Antibody Fv design against a HicA family toxin

The target is a type II toxin-antitoxin system HicA family toxin from Methanomicrobiales.

Target sequence: MSVLKCDAVTKALKKKGFVLVRGRSKHIVYFFVHDGKKSEIATHLSHNKQEINDALQREMAEQTYLSKTEFAEMVSCKIGYDELVARYVDLGLLQKD

Starting Fv, with heavy (H:) and light (L:) chains each numbered sequentially: VH: EVQLVQSGAEVKKPGSSVKVSCKASGGSFGFYALSWVRQAPGQGLEWMGGIDSVKDTINYAQKFQGRVTITADESTSTAYMELSSLRSEDTAVYYCARFGRTEEDPGVSWGQGTLVTVSS VL: NFMLTQPHSVSESPGKTVTISCTRSSGSIKSDDVYWYQQRPGSAPTTVIYRDSERPSGVPDRFSGSIDSSSNSASLTISGLKTEDEADYYCQSYDSSTETVVFGGGTKLTVL

Backbone model:
């Protein structure tokens, strides 16, 4: 309920279909990719963070179209890639396979 | 490794326009930035403008604003730079440079250059 | 936009080490990635350092890049200097406030 390790969050994002994209400045953006295509679903991290506090967790959840609880469940692997794809299709953010 | 192949050299009259192409291959899907850079004889590298495929934006150096148009055709992975109202001072080699934005496609690739000569 | 200032020329003997500076006029050198390009006469530029200190595949490890916050500069260091290193070298960074690219003026490296 508190903080998440940055390493755990980044590992989960990569497992769940997010691709690390480095900005032309030193900001890091993770884009959800499905069928080899960039989506509009993206979340940001600063490269100098060790932990992700409650406020940043809420911000990242909003950016990924998840509740804060669902975001935590994605990090803990209770929500997987296929479930994210289905959710994003249902929201109209991705085209159905 | 991304490969960039540019269109061939051009000889142009003052007042005309030139359109240079830059075809990219070997890169991953659409996470890149692409710059147009020119170099007049004996001079340094000068940025003209570029594409940010992550933000879906196109930006221009102030010096060229109003004379340069940069476009891309995603279906052919080809970028274009058009420079209008050509003057003799626009004689230069024009380069495209592609900046990879992912772990799988890091770094910068340069095209071979396109000589544009503006003469009467 | 800020400026990136490089020495006009540097020279050194084969086998020695040379350092080419790239000083940012305003804002922090640490804010944006620095790239280094090598250009031999008659050729397109090639990348020798990206993202401050990374080497592309095929670039020898005697090429290194670094950042010095106290002088607000980046440096390209070439050790074990060889005659084929004689070229023009450009630094480049990004101005995030205007979303534009900035090149240094270039440095001619002569290997004596």
């Amino acid at each position: 309920m508190s903080v998440l390790k940055c390493d755990a969050v980044t590992k989960a994002l990569k497992k769940k279909g997010f691709v690390l994209v480095r900005g032309r400045s030193k900001h890091i953006v993770y884009f959800f990719v499905h069928d080899g295509k960039k989506s509009e679903i993206a979340t940001h991290l600063s490269h100098n963070k060790q932990e992700i506090n409650d406020a940043l967790q809420r911000e990242m959840a909003e950016q990924t179209y998840l509740s804060k609880t669902e975001f935590a469940e994605m990090v803990s692997c209770k929500i997987g890639y296929d479930e994210l794809v289905a959710r994003y299709v249902d929201l109209g953010l991705l085209q159905k396979d | 490794e991304v490969q960039l192949v540019q269109s061939g050299a051009e000889v142009k009259k003052p007042g005309s326009s030139v359109k240079v192409s830059c075809k990219a291959s070997g890169g991953s899907f659409g996470f890149y930035a692409l710059s147009w850079v020119r170099q007049a004889p004996g001079q340094g590298l000068e940025w003209m403008g570029g594409i940010d495929s992550v933000k879906d934006t196109i930006n221009y150096a102030q010096k060229f604003q109003g004379r340069v148009t940069i476009t891309a055709d995603e279906s052919t992975s080809t970028a274009y730079m058009e420079l209008s109202s050509l003057r003799s001072e626009d004689t230069a080699v024009y380069y495209c440079a592609r900046f990879g934005r992912t772990e799988e496609d890091p770094g910068v690739s340069w095209g071979q250059g396109t000589l544009v000569t503006v003469s009467s | 936009n800020f400026m990136l200032t490089q020495p006009h020329s540097v020279s050194e003997s084969p086998g020695k080490t040379v350092t080419i500076s790239c000083t940012r006029s305003s804002g922090s050198i640490k804010s944006d990635d620095v790239y280094w390009y090598q250009q031999r006469p008659g050729s397109a530029p090639t990348t020798v350092i990206y993202r401050d200190s990374e080497r592309p595949s095929g670039v020898p490890d005697r090429f290194s890049g670094s950042i010095d916050s106290s002088s607000n500069s980046a440096s390209l260091t070439i050790s074990g200097l060889k005659t084929e290193d004689e070229a023009d070298y450009y630094c480049q960074s990004y101005d995030s406030s205007t979303e534009t690219v900035v090149f240094g003026g270039g440095t001619k490296l002569t290997v004596l």

Nothing here is assayed; all structures and effects on binding are a model's predictions.

Mutant 1. Tyrosine goes in place of H:Ser53, whose backbone hydrogen-bonds to target Lys38. Predicted affinity holds level, and the starting Fv remains the working design. Tyrosine keeps the bond and adds nothing, probably because this contact needs only the main chain.

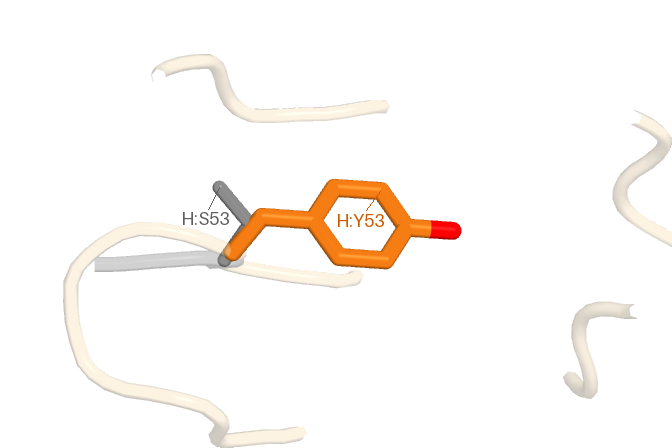
Tyrosine in place of H:Ser53, with the old side chain gray and the new one orange; target residues, blue in close-ups, are too distant to appear here. Throughout, dashed lines are the polar contacts of just the one model drawn; the description keeps to bonds found in a majority of the models.

Mutant 2. Arginine goes in place of H:Ser35 and aspartate in place of H:Phe99, neither of which touches the target consistently. Predicted affinity hardly moves, and the pair is dropped. The new residues also find no lasting partner, while H:Lys55 comes near the like charge of target Arg24 at no apparent cost.

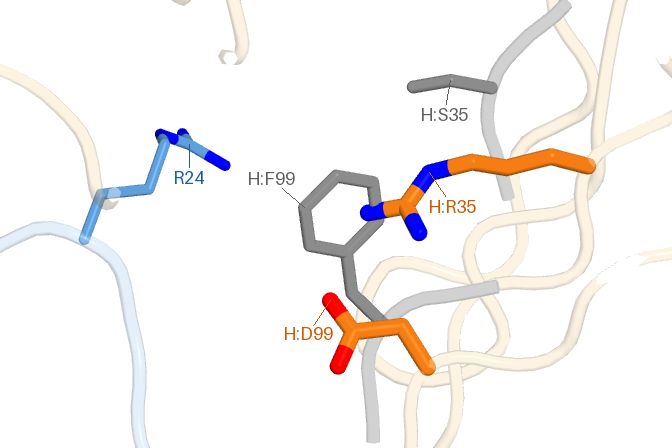
Arginine in place of H:Ser35 and aspartate in place of H:Phe99, with target Arg24.

Mutant 3. This has methionine in place of H:Glu103, which salt-bridges target Lys14, and glutamate in place of L:Lys30, whose backbone bonds to target Lys26. Predicted affinity falls, so neither is kept. The complex cannot be modelled reliably. Losing the salt bridge is a plausible cause, but the mutations are not tested separately.

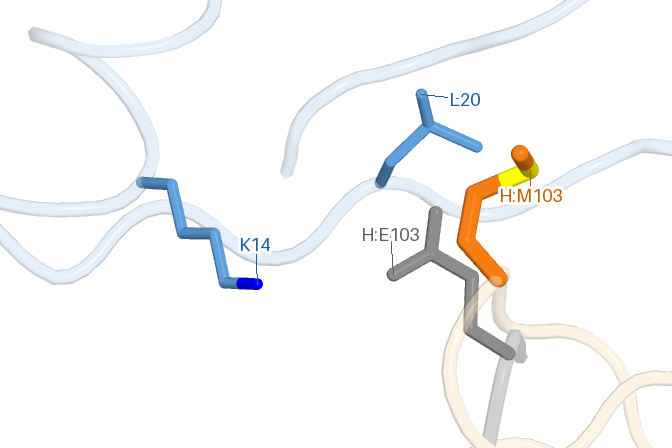
Methionine in place of H:Glu103, with target Lys14 and Leu20.

Mutant 4. Serine goes in place of H:Phe29, which has no regular target contact, and aspartate in place of H:Arg101, which hydrogen-bonds to the backbone of target Arg22 through both main chain and side chain. Predicted affinity falls sharply, and the working design stands. No dependable binding geometry emerges. Aspartate may suit this target strand poorly, or removing phenylalanine may unsettle CDR-H1.

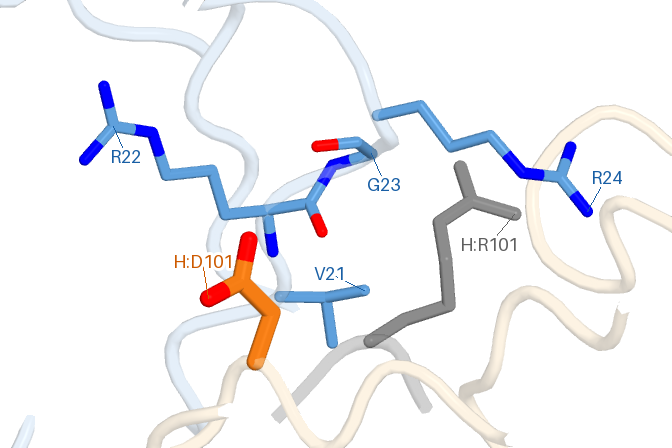
Aspartate in place of H:Arg101, with target Val21 through Arg24.

Mutant 5. The mutations are isoleucine in place of H:Asp56, the salt-bridge partner of target Lys38, and glutamate in place of H:Thr102, which grazes target Val19, Leu20 and Val21. A large fall in predicted affinity rules out the pair. The Fv's placement is uncertain, but a lost charge pair or a carboxylate beside hydrophobic residues could be responsible.

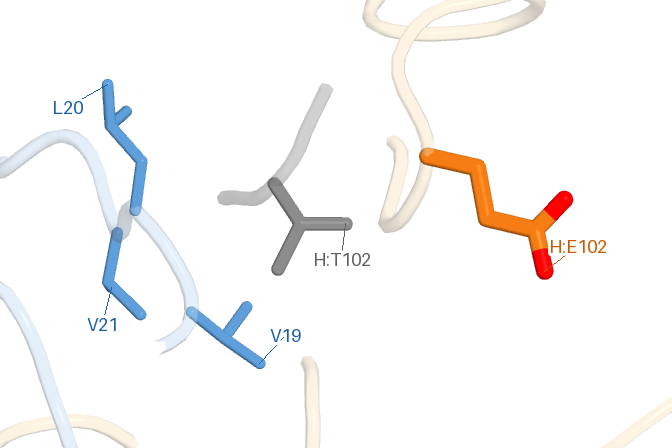
Glutamate in place of H:Thr102, overlaid on the earlier design's pose, with target Val19, Leu20 and Val21.

Mutant 6. Isoleucine goes in place of H:Gly30, a CDR-H1 residue with no persistent target contact. Predicted affinity rises, and this becomes the working design. Isoleucine rests against target Val33, probably extending the hydrophobic contact of neighbouring H:Phe31 where glycine offers no side chain.

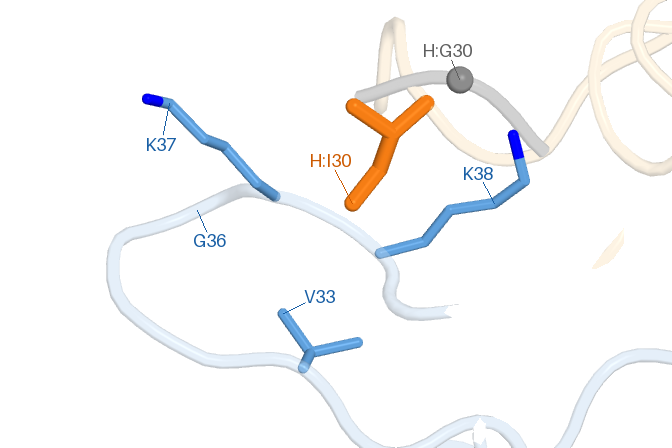
Isoleucine in place of H:Gly30, with target Val33, Gly36, Lys37 and Lys38.

Mutant 7. Arginine goes in place of H:Asp52, which brushes target Arg24, and methionine in place of L:Tyr94, which lies against that same residue. Predicted affinity falls steeply, and both are discarded. With no trustworthy structure, the explanation is tentative: the new arginine may repel target Arg24, and methionine removes an aromatic surface beside it.

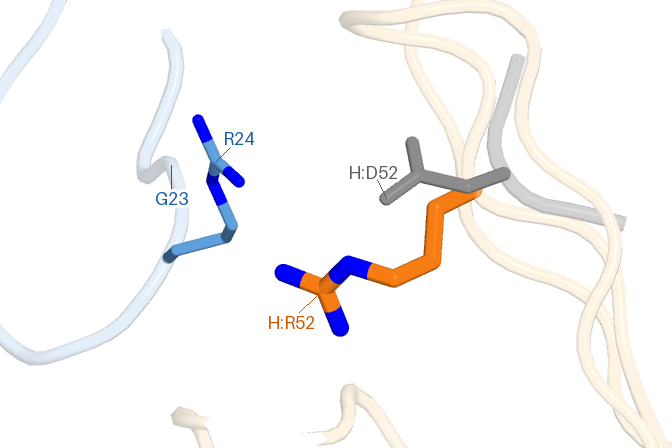
Arginine in place of H:Asp52, with target Gly23 and Arg24.

Mutant 8. This has tyrosine in place of L:Ser31, which skims target Ser25 and Lys26. Predicted affinity is about the same, so serine stays. A main-chain hydrogen bond forms with the backbone of target Lys26, but the ring finds no partner, which may be why its bulk brings no gain.

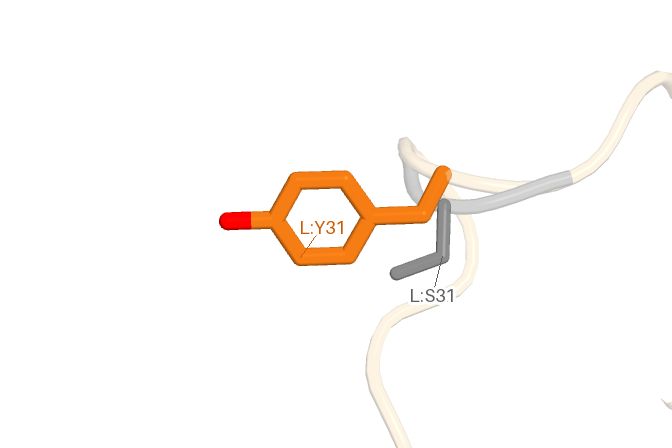
Tyrosine in place of L:Ser31, with no target residue near enough to draw.

Mutant 9. Aspartates go in place of L:Lys30, backbone-bonded to target Lys26, and L:Ser31, in light contact with target Ser25 and Lys26. Predicted affinity stays flat, and neither is adopted. Those contacts persist, and H:Arg101 now meets target Gly23. Neither aspartate forms a salt bridge, suggesting that charge matters little here and that H:Glu103 is the likelier source of the loss in mutant 3.

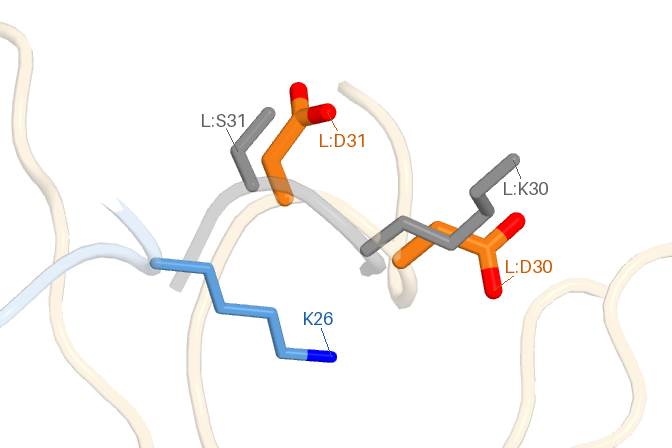
Aspartates in place of L:Lys30 and L:Ser31, with target Lys26.

Mutant 10. Threonine goes in place of L:Ser31, at the fringe of target Ser25 and Lys26. With predicted affinity steady, the working design is unchanged. Contact remains faint, so the extra methyl group seems to have little to cover.

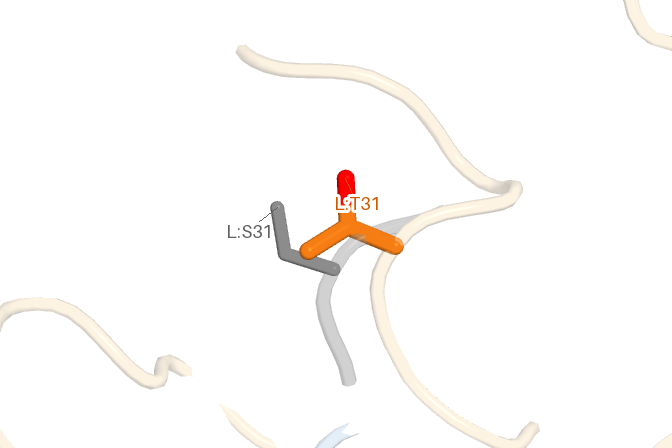
Threonine in place of L:Ser31, with no target residue within drawing range.

Mutant 11. Valine goes in place of H:Ala33 and leucine in place of H:Arg101. Both old residues touch target Arg24, the arginine bringing a like charge close while also bonding to the backbone of target Arg22. Predicted affinity rises, and both mutations join the working design. Valine still touches target Arg24. Leucine keeps the main-chain bond to target Arg22 and packs against target Val21, while L:Asp33 gains a backbone-to-backbone bond with target Arg24. Trading repulsion for hydrophobic contact is a plausible explanation, though this mutant cannot divide the credit.

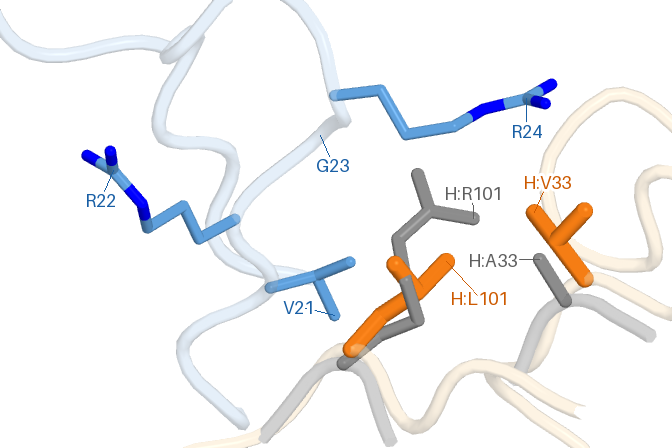
Leucine in place of H:Arg101 and valine in place of H:Ala33, with target Val21 through Arg24.

Mutant 12. Threonine goes in place of H:Phe31, which nestles among target Val19, Val21, Phe31, Val33 and Lys38. Predicted affinity falls, and phenylalanine is retained. Threonine reaches only target Val21. H:Ile30 picks up target Lys38, but H:Glu103 loses contact with target Leu20. A small polar side chain apparently cannot cover this largely hydrophobic patch.

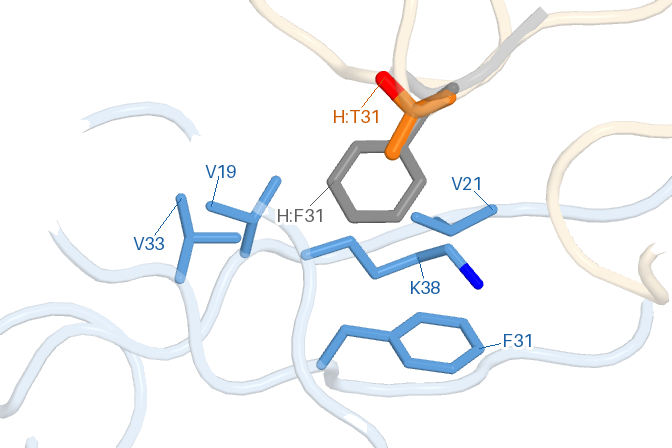
Threonine in place of H:Phe31, with target Val19, Val21, Phe31, Val33 and Lys38.

Mutant 13. Tryptophan goes in place of H:Val54, which touches target Phe31 and bonds through its backbone to target Lys38. With it comes glutamate in place of L:Arg51, which lies against the like-charged target Arg22. Predicted affinity falls, and the pair is set aside. Glutamate salt-bridges target Arg22, and tryptophan spreads over target Val21, Gly23, Val29 and Phe31. However, positions H:53 and H:54 lose their backbone bonds to target Lys38, H:Asp52 its salt bridge to target Arg24, and L:Asp32 its hydrogen bond to target Ser25. The bulky ring may displace polar contacts worth more than those gained.

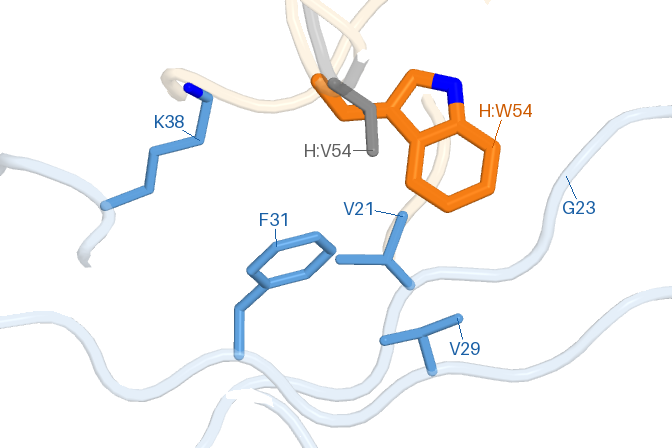
Tryptophan in place of H:Val54, with target Val21, Gly23, Val29, Phe31 and Lys38.

Mutant 14. This has glutamine in place of L:Lys30, whose main chain bonds to target Lys26. No clear shift in predicted affinity follows, so lysine stays. The bond survives, as it does with aspartate, suggesting that the side chain contributes little.

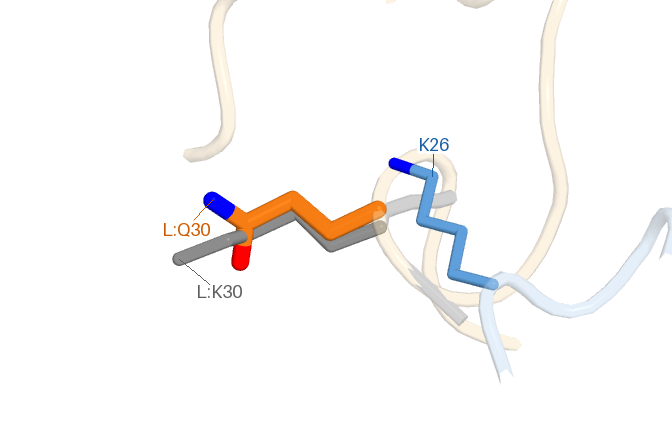
Glutamine in place of L:Lys30, with target Lys26.

Mutant 15. Alanine returns in place of H:Val33, which contacts target Arg24, and aspartate goes in place of H:Pro106, which has no stable target partner. Predicted affinity is essentially unchanged, and the working design keeps valine and proline. Alanine still meets target Arg24, while aspartate makes no lasting contact. Unless the two effects cancel, H:Leu101 probably accounts for most of the gain in mutant 11.

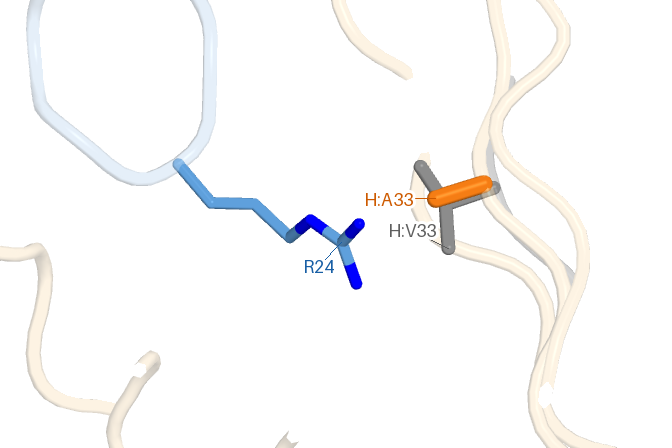
Alanine in place of H:Val33, with target Arg24.

Mutant 16. Tryptophan goes in place of H:Val54, which contacts target Phe31 and Lys38, and glutamate in place of H:Leu101, which touches target Val21 and bonds to the backbone of target Arg22. Predicted affinity falls by a wide margin, and neither is carried forward. Tryptophan covers target Val21, Gly23 and Phe31 but loses the bond to Lys38, and L:Asp32 again loses its bond to target Ser25. Glutamate keeps the main-chain bond but gives up target Val21. Crowding and lost hydrophobic contact may both contribute.

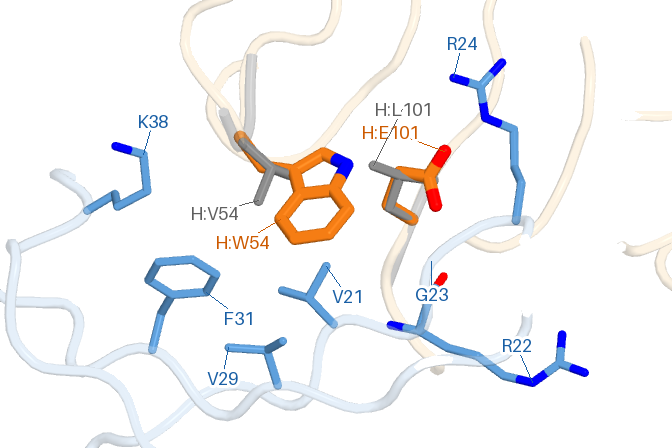
Tryptophan in place of H:Val54 and glutamate in place of H:Leu101, with target Val21 through Arg24, Val29, Phe31 and Lys38.

Mutant 17. Aspartate alone goes in place of L:Ser31, which lightly touches target Ser25 and Lys26. Predicted affinity remains level, and serine is kept. The contacts stay marginal, and the carboxylate seems poorly placed to pair with that lysine.

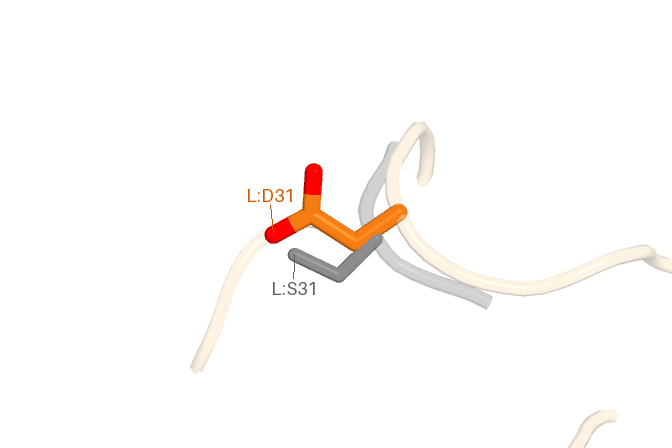
Aspartate in place of L:Ser31, with no target residue close enough to show.

The best design is mutant 11, carrying H:Ile30, H:Val33 and H:Leu101. Its predicted affinity is far above that of the starting Fv, and its interface is modelled with moderate confidence.

Final sequence: VH: EVQLVQSGAEVKKPGSSVKVSCKASGGSFIFYVLSWVRQAPGQGLEWMGGIDSVKDTINYAQKFQGRVTITADESTSTAYMELSSLRSEDTAVYYCARFGLTEEDPGVSWGQGTLVTVSS VL: NFMLTQPHSVSESPGKTVTISCTRSSGSIKSDDVYWYQQRPGSAPTTVIYRDSERPSGVPDRFSGSIDSSSNSASLTISGLKTEDEADYYCQSYDSSTETVVFGGGTKLTVL

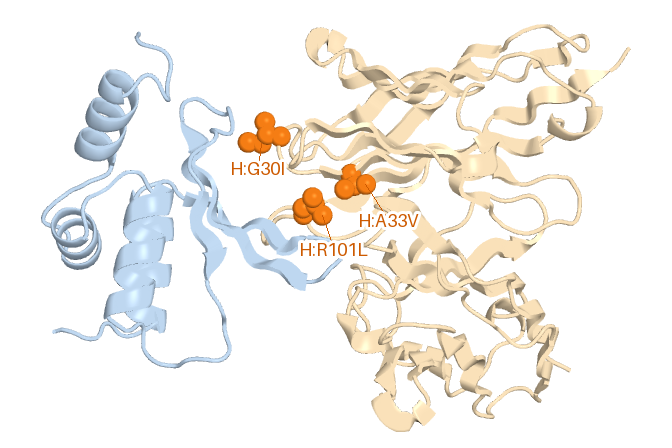
The final complex, with the target pale blue, the binder pale orange and side chains that differ from the start as orange spheres.

The predictions favor hydrophobic cover for the target's strands around Val19, Val21, Phe31 and Val33: an aromatic ring at H:31, isoleucine at H:30 and probably leucine at H:101, with its backbone bonded to target Arg22. Around this patch, the favored design pairs acids with the target's basic residues: H:Glu103 with Lys14, H:Asp56 with Lys38, H:Asp52 with Arg24, L:Asp33 with Arg22 and L:Asp52 with Lys26. Side chains at H:53, L:30 and L:31 appear to matter little.

The predictions disfavor a small polar residue at H:31. On evidence from paired mutations only, they also argue against tryptophan at H:54, acids at H:101 or H:102, and giving up the ring of L:Tyr94 or the acids at H:52, H:56 and H:103.